Designing a nanobody against a bacterial acyl carrier protein

The target is a bacterial acyl carrier protein, with this sequence: MSEDIGVADRVVALLTQRLGILPEMVKPTAELAEDLGVDSVDAVEFTLGLEREFNVALPDQVIADVRTVQDVIDLVRERTRALSEAGRG

The starting nanobody, numbered sequentially along its chain, is: QVKLEESGGGLVQAGGSLRLSCAASGRLSSIVAYGWFRQTPGKERELVAAIRVRGGSTHYADSVKGRFTISRDNAKSTVYLQMNSLKPEDTAVYYCAAHDREIGSYYWGPGTQVTVSS

The predicted pose of the binder on its target:
Amino acid sequence: MSEDIGVADRVVALLTQRLGILPEMVKPTAELAEDLGVDSVDAVEFTLGLEREFNVALPDQVIADVRTVQDVIDLVRERTRALSEAGRG
Amino acid sequence: QVKLEESGGGLVQAGGSLRLSCAASGRLSSIVAYGWFRQTPGKERELVAAIRVRGGSTHYADSVKGRFTISRDNAKSTVYLQMNSLKPEDTAVYYCAAHDREIGSYYWGPGTQVTVSS
Repeated sequence: MSEDIGVADRVVALLTQRLGILPEMVKPTAELAEDLGVDSVDAVEFTLGLEREFNVALPDQVIADVRTVQDVIDLVRERTRALSEAGRG
Repeated sequence: QVKLEESGGGLVQAGGSLRLSCAASGRLSSIVAYGWFRQTPGKERELVAAIRVRGGSTHYADSVKGRFTISRDNAKSTVYLQMNSLKPEDTAVYYCAAHDREIGSYYWGPGTQVTVSS
């Protein structure tokens, strides 16, 4: 399956379509708060969007160290792989 | 179904100022952000400035920070780019763009030429 390939595109789509951040702003190194302007309301909406889009849980402790777009992509990949591996086992 | 029309471009000397306007019309309810892009011949279009419809937060390319200001008049459905301290490197065709969340893509204006002479 192409889950890893599609994760980045789907994260970008949530930022651009739900939060109104232009695609050109969404670089892997962009900081959500300082570069993209994600505030606390946006963060709640974004987190809920990620949880629904990827069928994962993202509690506060899990997201505490997330700062950049790449951090989000890496986190989602990690959580979706853990679910896939648990389902096999 | 969205139409964008830029105005305010022209010739200006280095150090001068211009204000670009972008009038947006049509079905705007799904537009989530507006941007100004620029393009020189032989190069890709680059984002200059963006403003979000929700909350009005702004973003600028490093090359224009402190010199350019994007703003929006909701009542007139108009987006502005105030360009101060212009440099010859700012010479380009400037395009207004509107990002539509339903189609996941941009509507574009036809562009306006800005020429900064030294």

All structures and changes in binding described here are a computer model's predictions, and none has been measured.

The first step, R52S in the binder's CDR2, is predicted to destabilize the complex. R52 forms a salt bridge with target D42, hydrogen-bonds to the backbone of target L19 and G37, and rests against target G20. With serine, the model finds no reliable way to place the nanobody. Serine is short and uncharged, so it probably cannot replace an arginine that ties these parts of the target together. The starting design remains the incumbent, the best design so far.

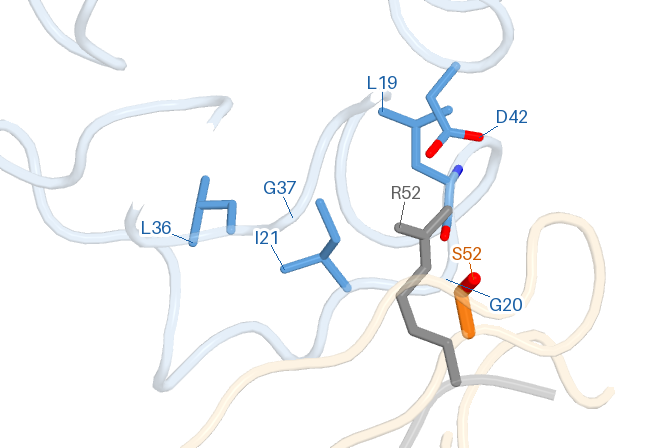
R52S near target L19, G20, G37 and D42, with the old side chain in gray, the new one in orange and target residues in blue. These views use one predicted model apiece and draw its polar contacts as dashes; a bond that most other predictions lack is treated as absent in the text.

R101S, in CDR3, leaves predicted affinity essentially unchanged. The binder's arginine lies against target Q17, and so does the serine. Since a small neutral residue does about as well, the length and charge of R101 seem to add little here. The incumbent keeps its arginine.

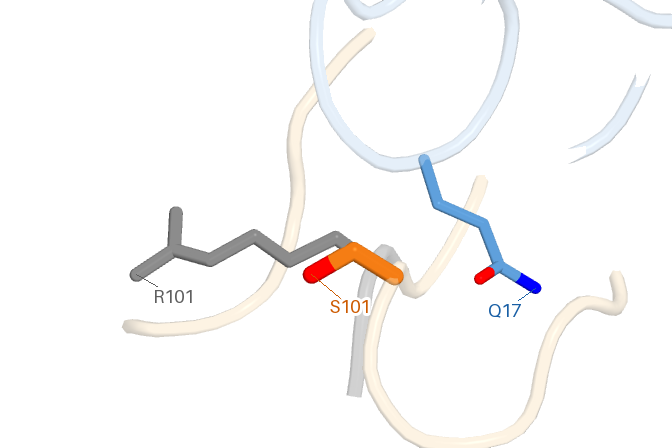
R101S beside target Q17.

With H99W, also in CDR3, the modelled interaction gets stronger. H99 sits against target T16, L22 and P23. Tryptophan keeps these contacts and adds a hydrogen bond to the backbone of T16. Its broader ring plausibly covers the nonpolar leucine and proline more fully, while its ring NH can donate to a backbone carbonyl. This design becomes the incumbent.

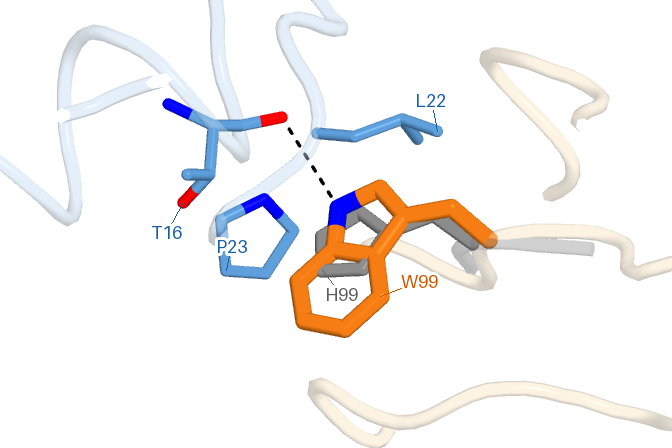
H99W with target T16, L22 and P23.

Next comes A50R in CDR2, and predicted affinity is much lower. The binder's A50 touches target L22, whereas the arginine variant has no dependable binding pose. A methyl group suits close contact with leucine, and a long, charged side chain probably has neither room nor a suitable partner there. A50 stays.

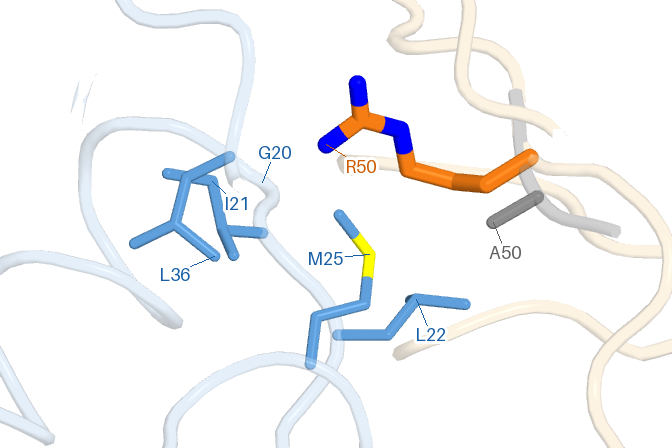
A50R among target G20, I21, L22, M25 and L36.

The CDR3 replacement Y106K is predicted to destabilize the complex severely. Y106 packs against target L22 and E24 and hydrogen-bonds to E24. Lysine might seem a natural partner for that glutamate, but the model can no longer settle on a bound arrangement. The likely loss is the aromatic ring, which offers a flat nonpolar face while holding a hydroxyl in position. The tyrosine is retained.

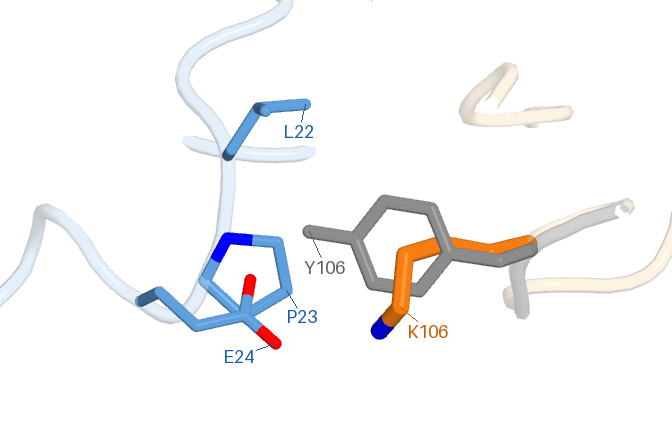
Y106K laid onto the earlier design's pose, with target L22, P23 and E24.

G55S, in CDR2, gives a higher predicted affinity. The glycine has no steady contact with the target, and serine only grazes target D39. The clearer changes are in its binder neighbors: R54, which starts out paired with target E45, gains a salt bridge to target D39 and contact with V41, while R52 now also lies against target I21. Serine allows fewer backbone conformations than glycine, so it may favor a loop shape that presents both arginines well. S55 joins W99 in the incumbent.

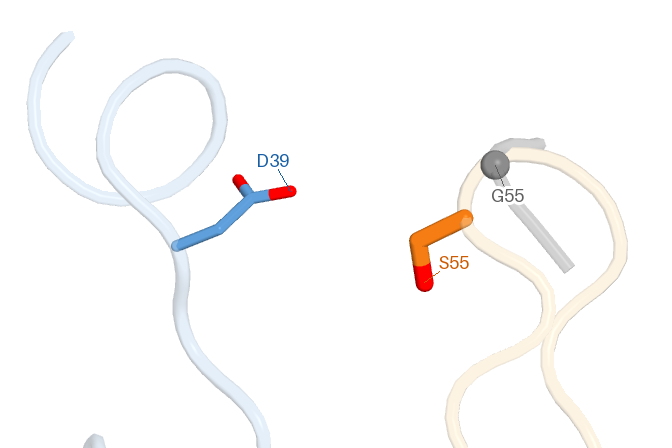
G55S beside target D39.

Under Y106R, the modelled interaction gets far weaker. In the incumbent, tyrosine lies along target L22, P23 and E24 and hydrogen-bonds to E24; with arginine, the placement of the binder becomes uncertain. Arginine has a flat end group and pairs readily with carboxylates, yet it fares as lysine did. A positive charge near target E24 is apparently no substitute for the ring, and Y106 stays.

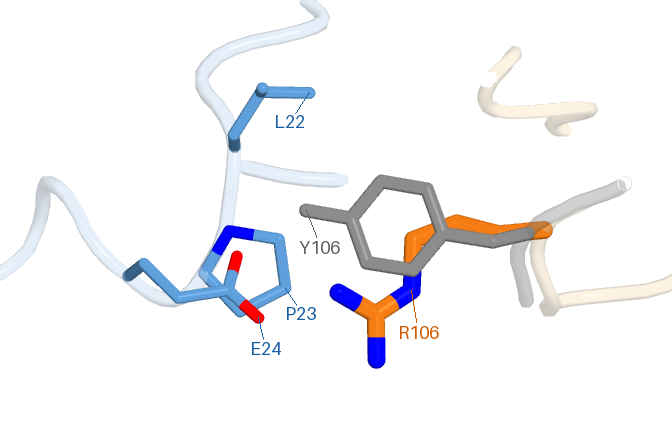
Y106R superimposed on the earlier design's pose, alongside target L22, P23 and E24.

W99Q lowers predicted affinity sharply. The binder's tryptophan covers target T16, L22 and P23 and bonds to the T16 backbone, but no convincing pose emerges with glutamine. Glutamine can also donate a hydrogen bond, so that ability alone seems insufficient. Taken with the earlier histidine, the result suggests that this site rewards a ring, preferably a large one. The incumbent keeps W99.

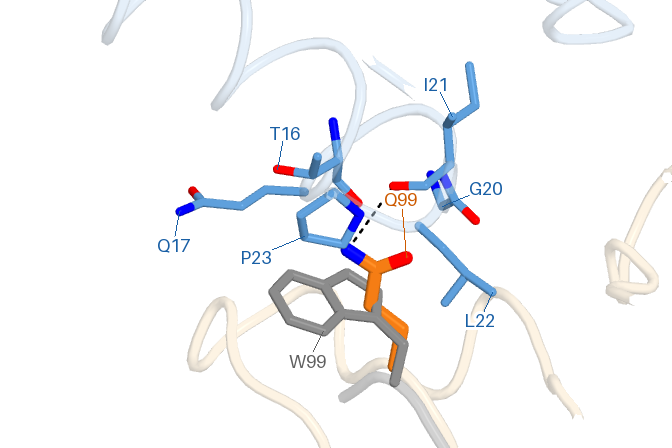
W99Q near target T16, Q17, G20, I21, L22 and P23.

V32L, in CDR1, is predicted to stabilize the complex. Valine and leucine both rest on target G20, and elsewhere binder R101 loses its packing against target Q17, so the contacts do not readily explain the gain. Glycine leaves its backbone exposed, and the longer leucine may simply fit over it more snugly. L32 is carried forward with S55 and W99.

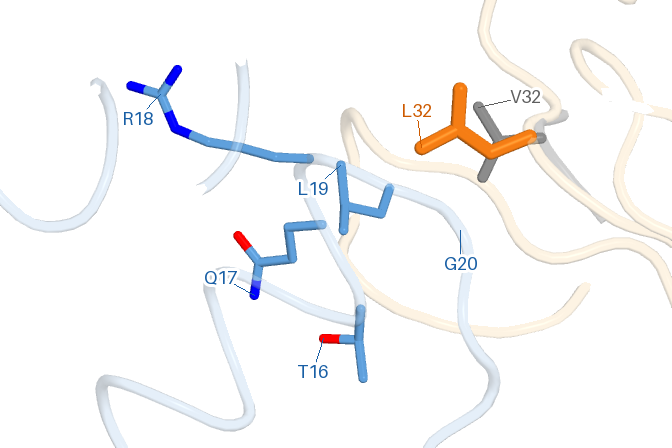
V32L beside the target stretch from T16 to G20.

With L32R, predicted affinity is far lower. Arginine still touches target G20, and other binder residues gain contacts: A33 with target L22, W99 with G20 and R101 with Q17. However, binder R52 loses its contact with G20. A charged group may sit poorly against this stretch and disturb the packing around it. Extra contacts do not necessarily make a better interface, and leucine is kept.

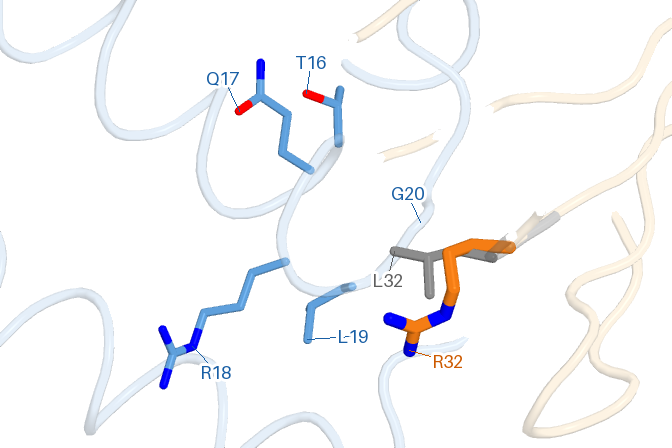
L32R with target T16, Q17, R18, L19 and G20.

The step Y106M makes the modelled interaction much weaker. Methionine keeps the tyrosine's contact with target L22 but loses both the packing and the hydrogen bond at target E24. The rest of the interface shifts too. Binder L47 leaves target L22 and binder R54 leaves target D39 and V41, although new contacts appear, including a hydrogen bond from binder H59 to the target D35 backbone. Nonpolar character alone seems no more adequate than charge alone, which points to tyrosine's combination of ring and hydroxyl. The incumbent is unchanged.

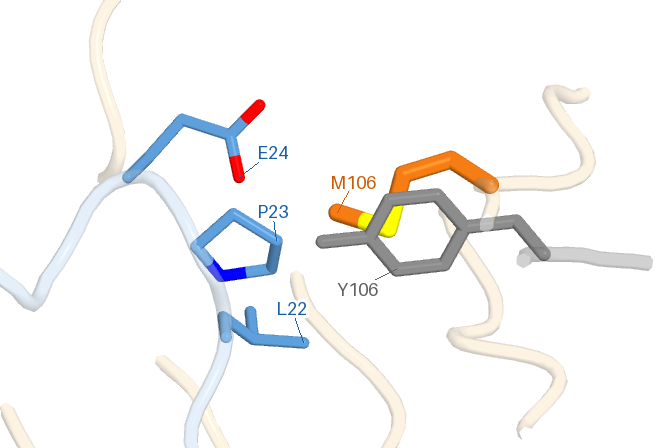
Y106M with target L22, P23 and E24.

Y34F, in CDR1, has no appreciable effect on predicted affinity. Neither the binder's tyrosine nor the phenylalanine makes steady contact with the target. The replacement removes only a hydroxyl and preserves the ring, so a neutral result is reasonable. Y34 stays in the incumbent.

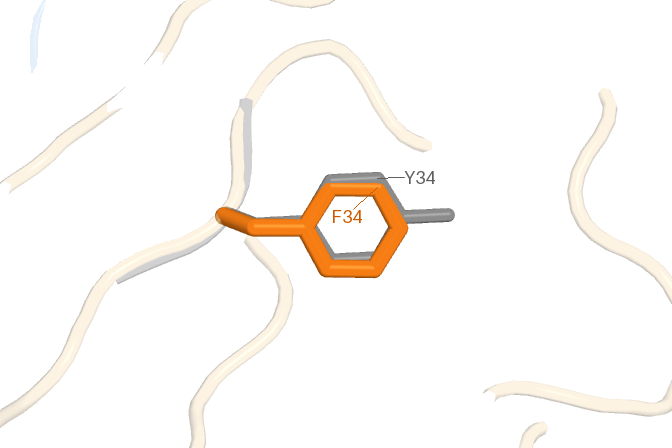
Y34F, with no target residue near enough to be drawn.

R54L, in CDR2, is predicted to destabilize the complex greatly. By now the binder's R54 forms salt bridges with target D39 and D42 and lies against V41. Leucine holds no steady target contact, even with the nonpolar valine, and the return of binder R101 to target Q17 does not compensate. This acidic patch appears to call for a long, positively charged side chain, so R54 is retained.

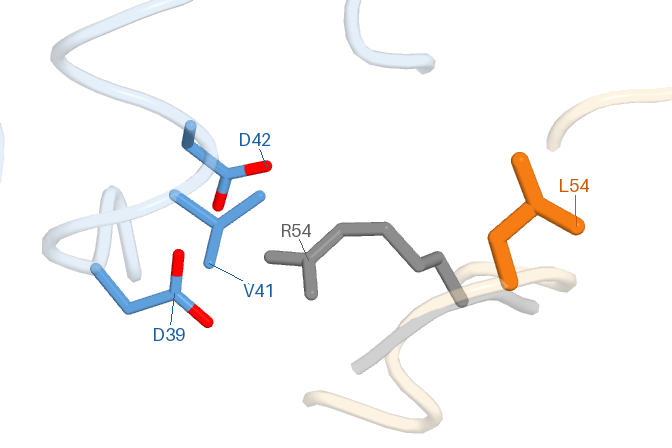
R54L near target D39, V41 and D42.

For R52K, the modelled interaction gets weaker. Lysine preserves the salt bridge to target D42 and the hydrogen bond to the G37 backbone, and it trades the backbone bond at target L19 for one at L36. It loses the arginine's packing on target L19, G20 and I21. Charge therefore seems to be only part of the job: arginine's broad, flat end can donate hydrogen bonds in several directions while lying against the target, which neither lysine nor serine reproduces. R52 stays.

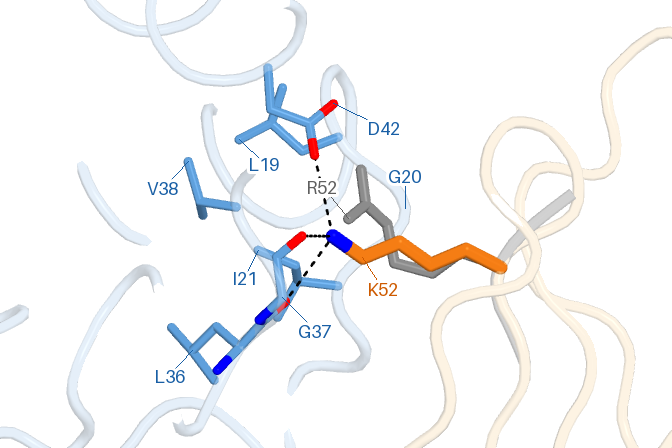
R52K among target L19, G20, I21, L36, G37, V38 and D42.

L32H brings a steep fall in predicted affinity. Histidine touches target G20 as leucine does, and binder A33, W99 and R101 gain the same contacts as with arginine here. Meanwhile binder R52 stops packing on target L19 and G20, and binder R54 comes away from target V41. All the residues tried at position 32 reach G20, so the difference probably lies in how they fit, with aliphatic side chains accommodated better than bulkier polar ones. The incumbent keeps L32.

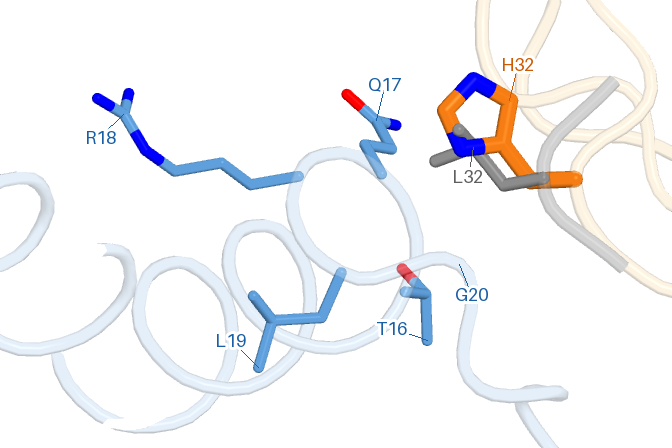
L32H next to target residues T16 through G20.

R101H yields a lower predicted affinity. The incumbent's R101 only brushes target Q17, whereas histidine packs against it and hydrogen-bonds to its backbone. At the same time, binder R54 loses target D39 and V41 and forms a salt bridge with target E45. The local gain may come at the cost of a better arrangement in CDR2, which would fit with serine having made little difference at position 101 earlier. The replacement is not adopted.

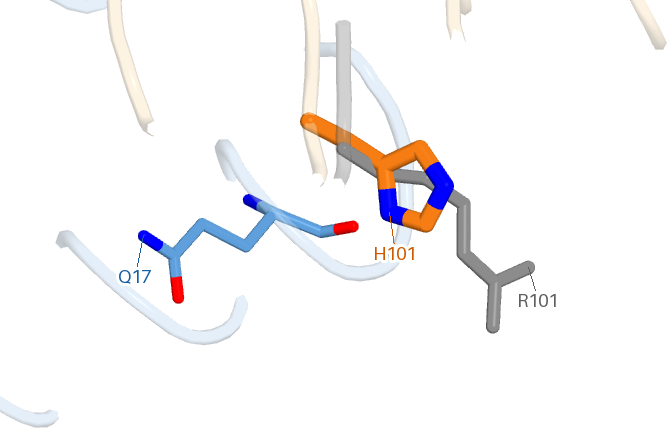
R101H beside target Q17.

The best design overall carries V32L/G55S/H99W. Its predicted affinity is much higher than that of the starting nanobody, and its interface is modelled with confidence. Its sequence is: QVKLEESGGGLVQAGGSLRLSCAASGRLSSILAYGWFRQTPGKERELVAAIRVRSGSTHYADSVKGRFTISRDNAKSTVYLQMNSLKPEDTAVYYCAAWDREIGSYYWGPGTQVTVSS

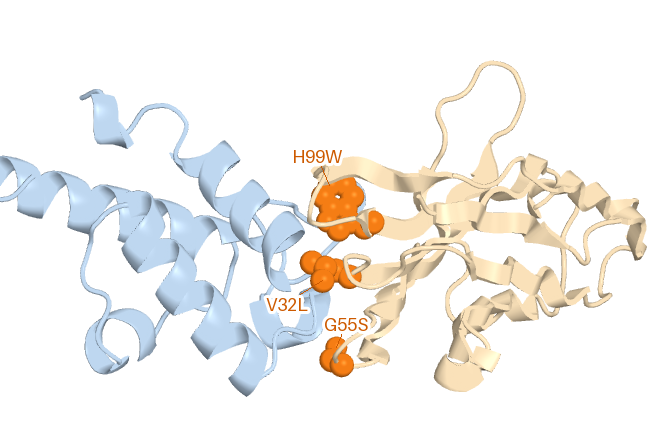
The whole final complex, with the target in pale blue, the binder in pale orange and the side chains that differ from the start as orange spheres.

The predictions favor a binder that covers the target's surface around L22 with well-fitted, largely nonpolar side chains. Tryptophan at binder position 99 spans target T16, L22 and P23 and bonds to the backbone. Tyrosine at 106 joins contact with target L22 to a hydrogen bond with E24. Small alanine suits position 50, and leucine at 32 is preferred over target G20. Binder F37, L47 and H59 complete the contact with target L22, E24 and M25, though no step tests them.

At the acidic patch formed by target D39 and D42, the predictions favor arginines at binder positions 52 and 54, with serine at 55 apparently helping to position them. R52 also supplies backbone hydrogen bonds and packing that lysine only partly replaces. Binder positions 34 and 101 tolerate phenylalanine and serine respectively, without a predicted gain.

The predictions disfavor giving up the rings at binder positions 99 and 106, putting arginine at 50, putting arginine or histidine at 32, and replacing either R52 or R54. They also argue against gaining a peripheral contact, as histidine does at 101, when those arginines lose part of their hold on the target.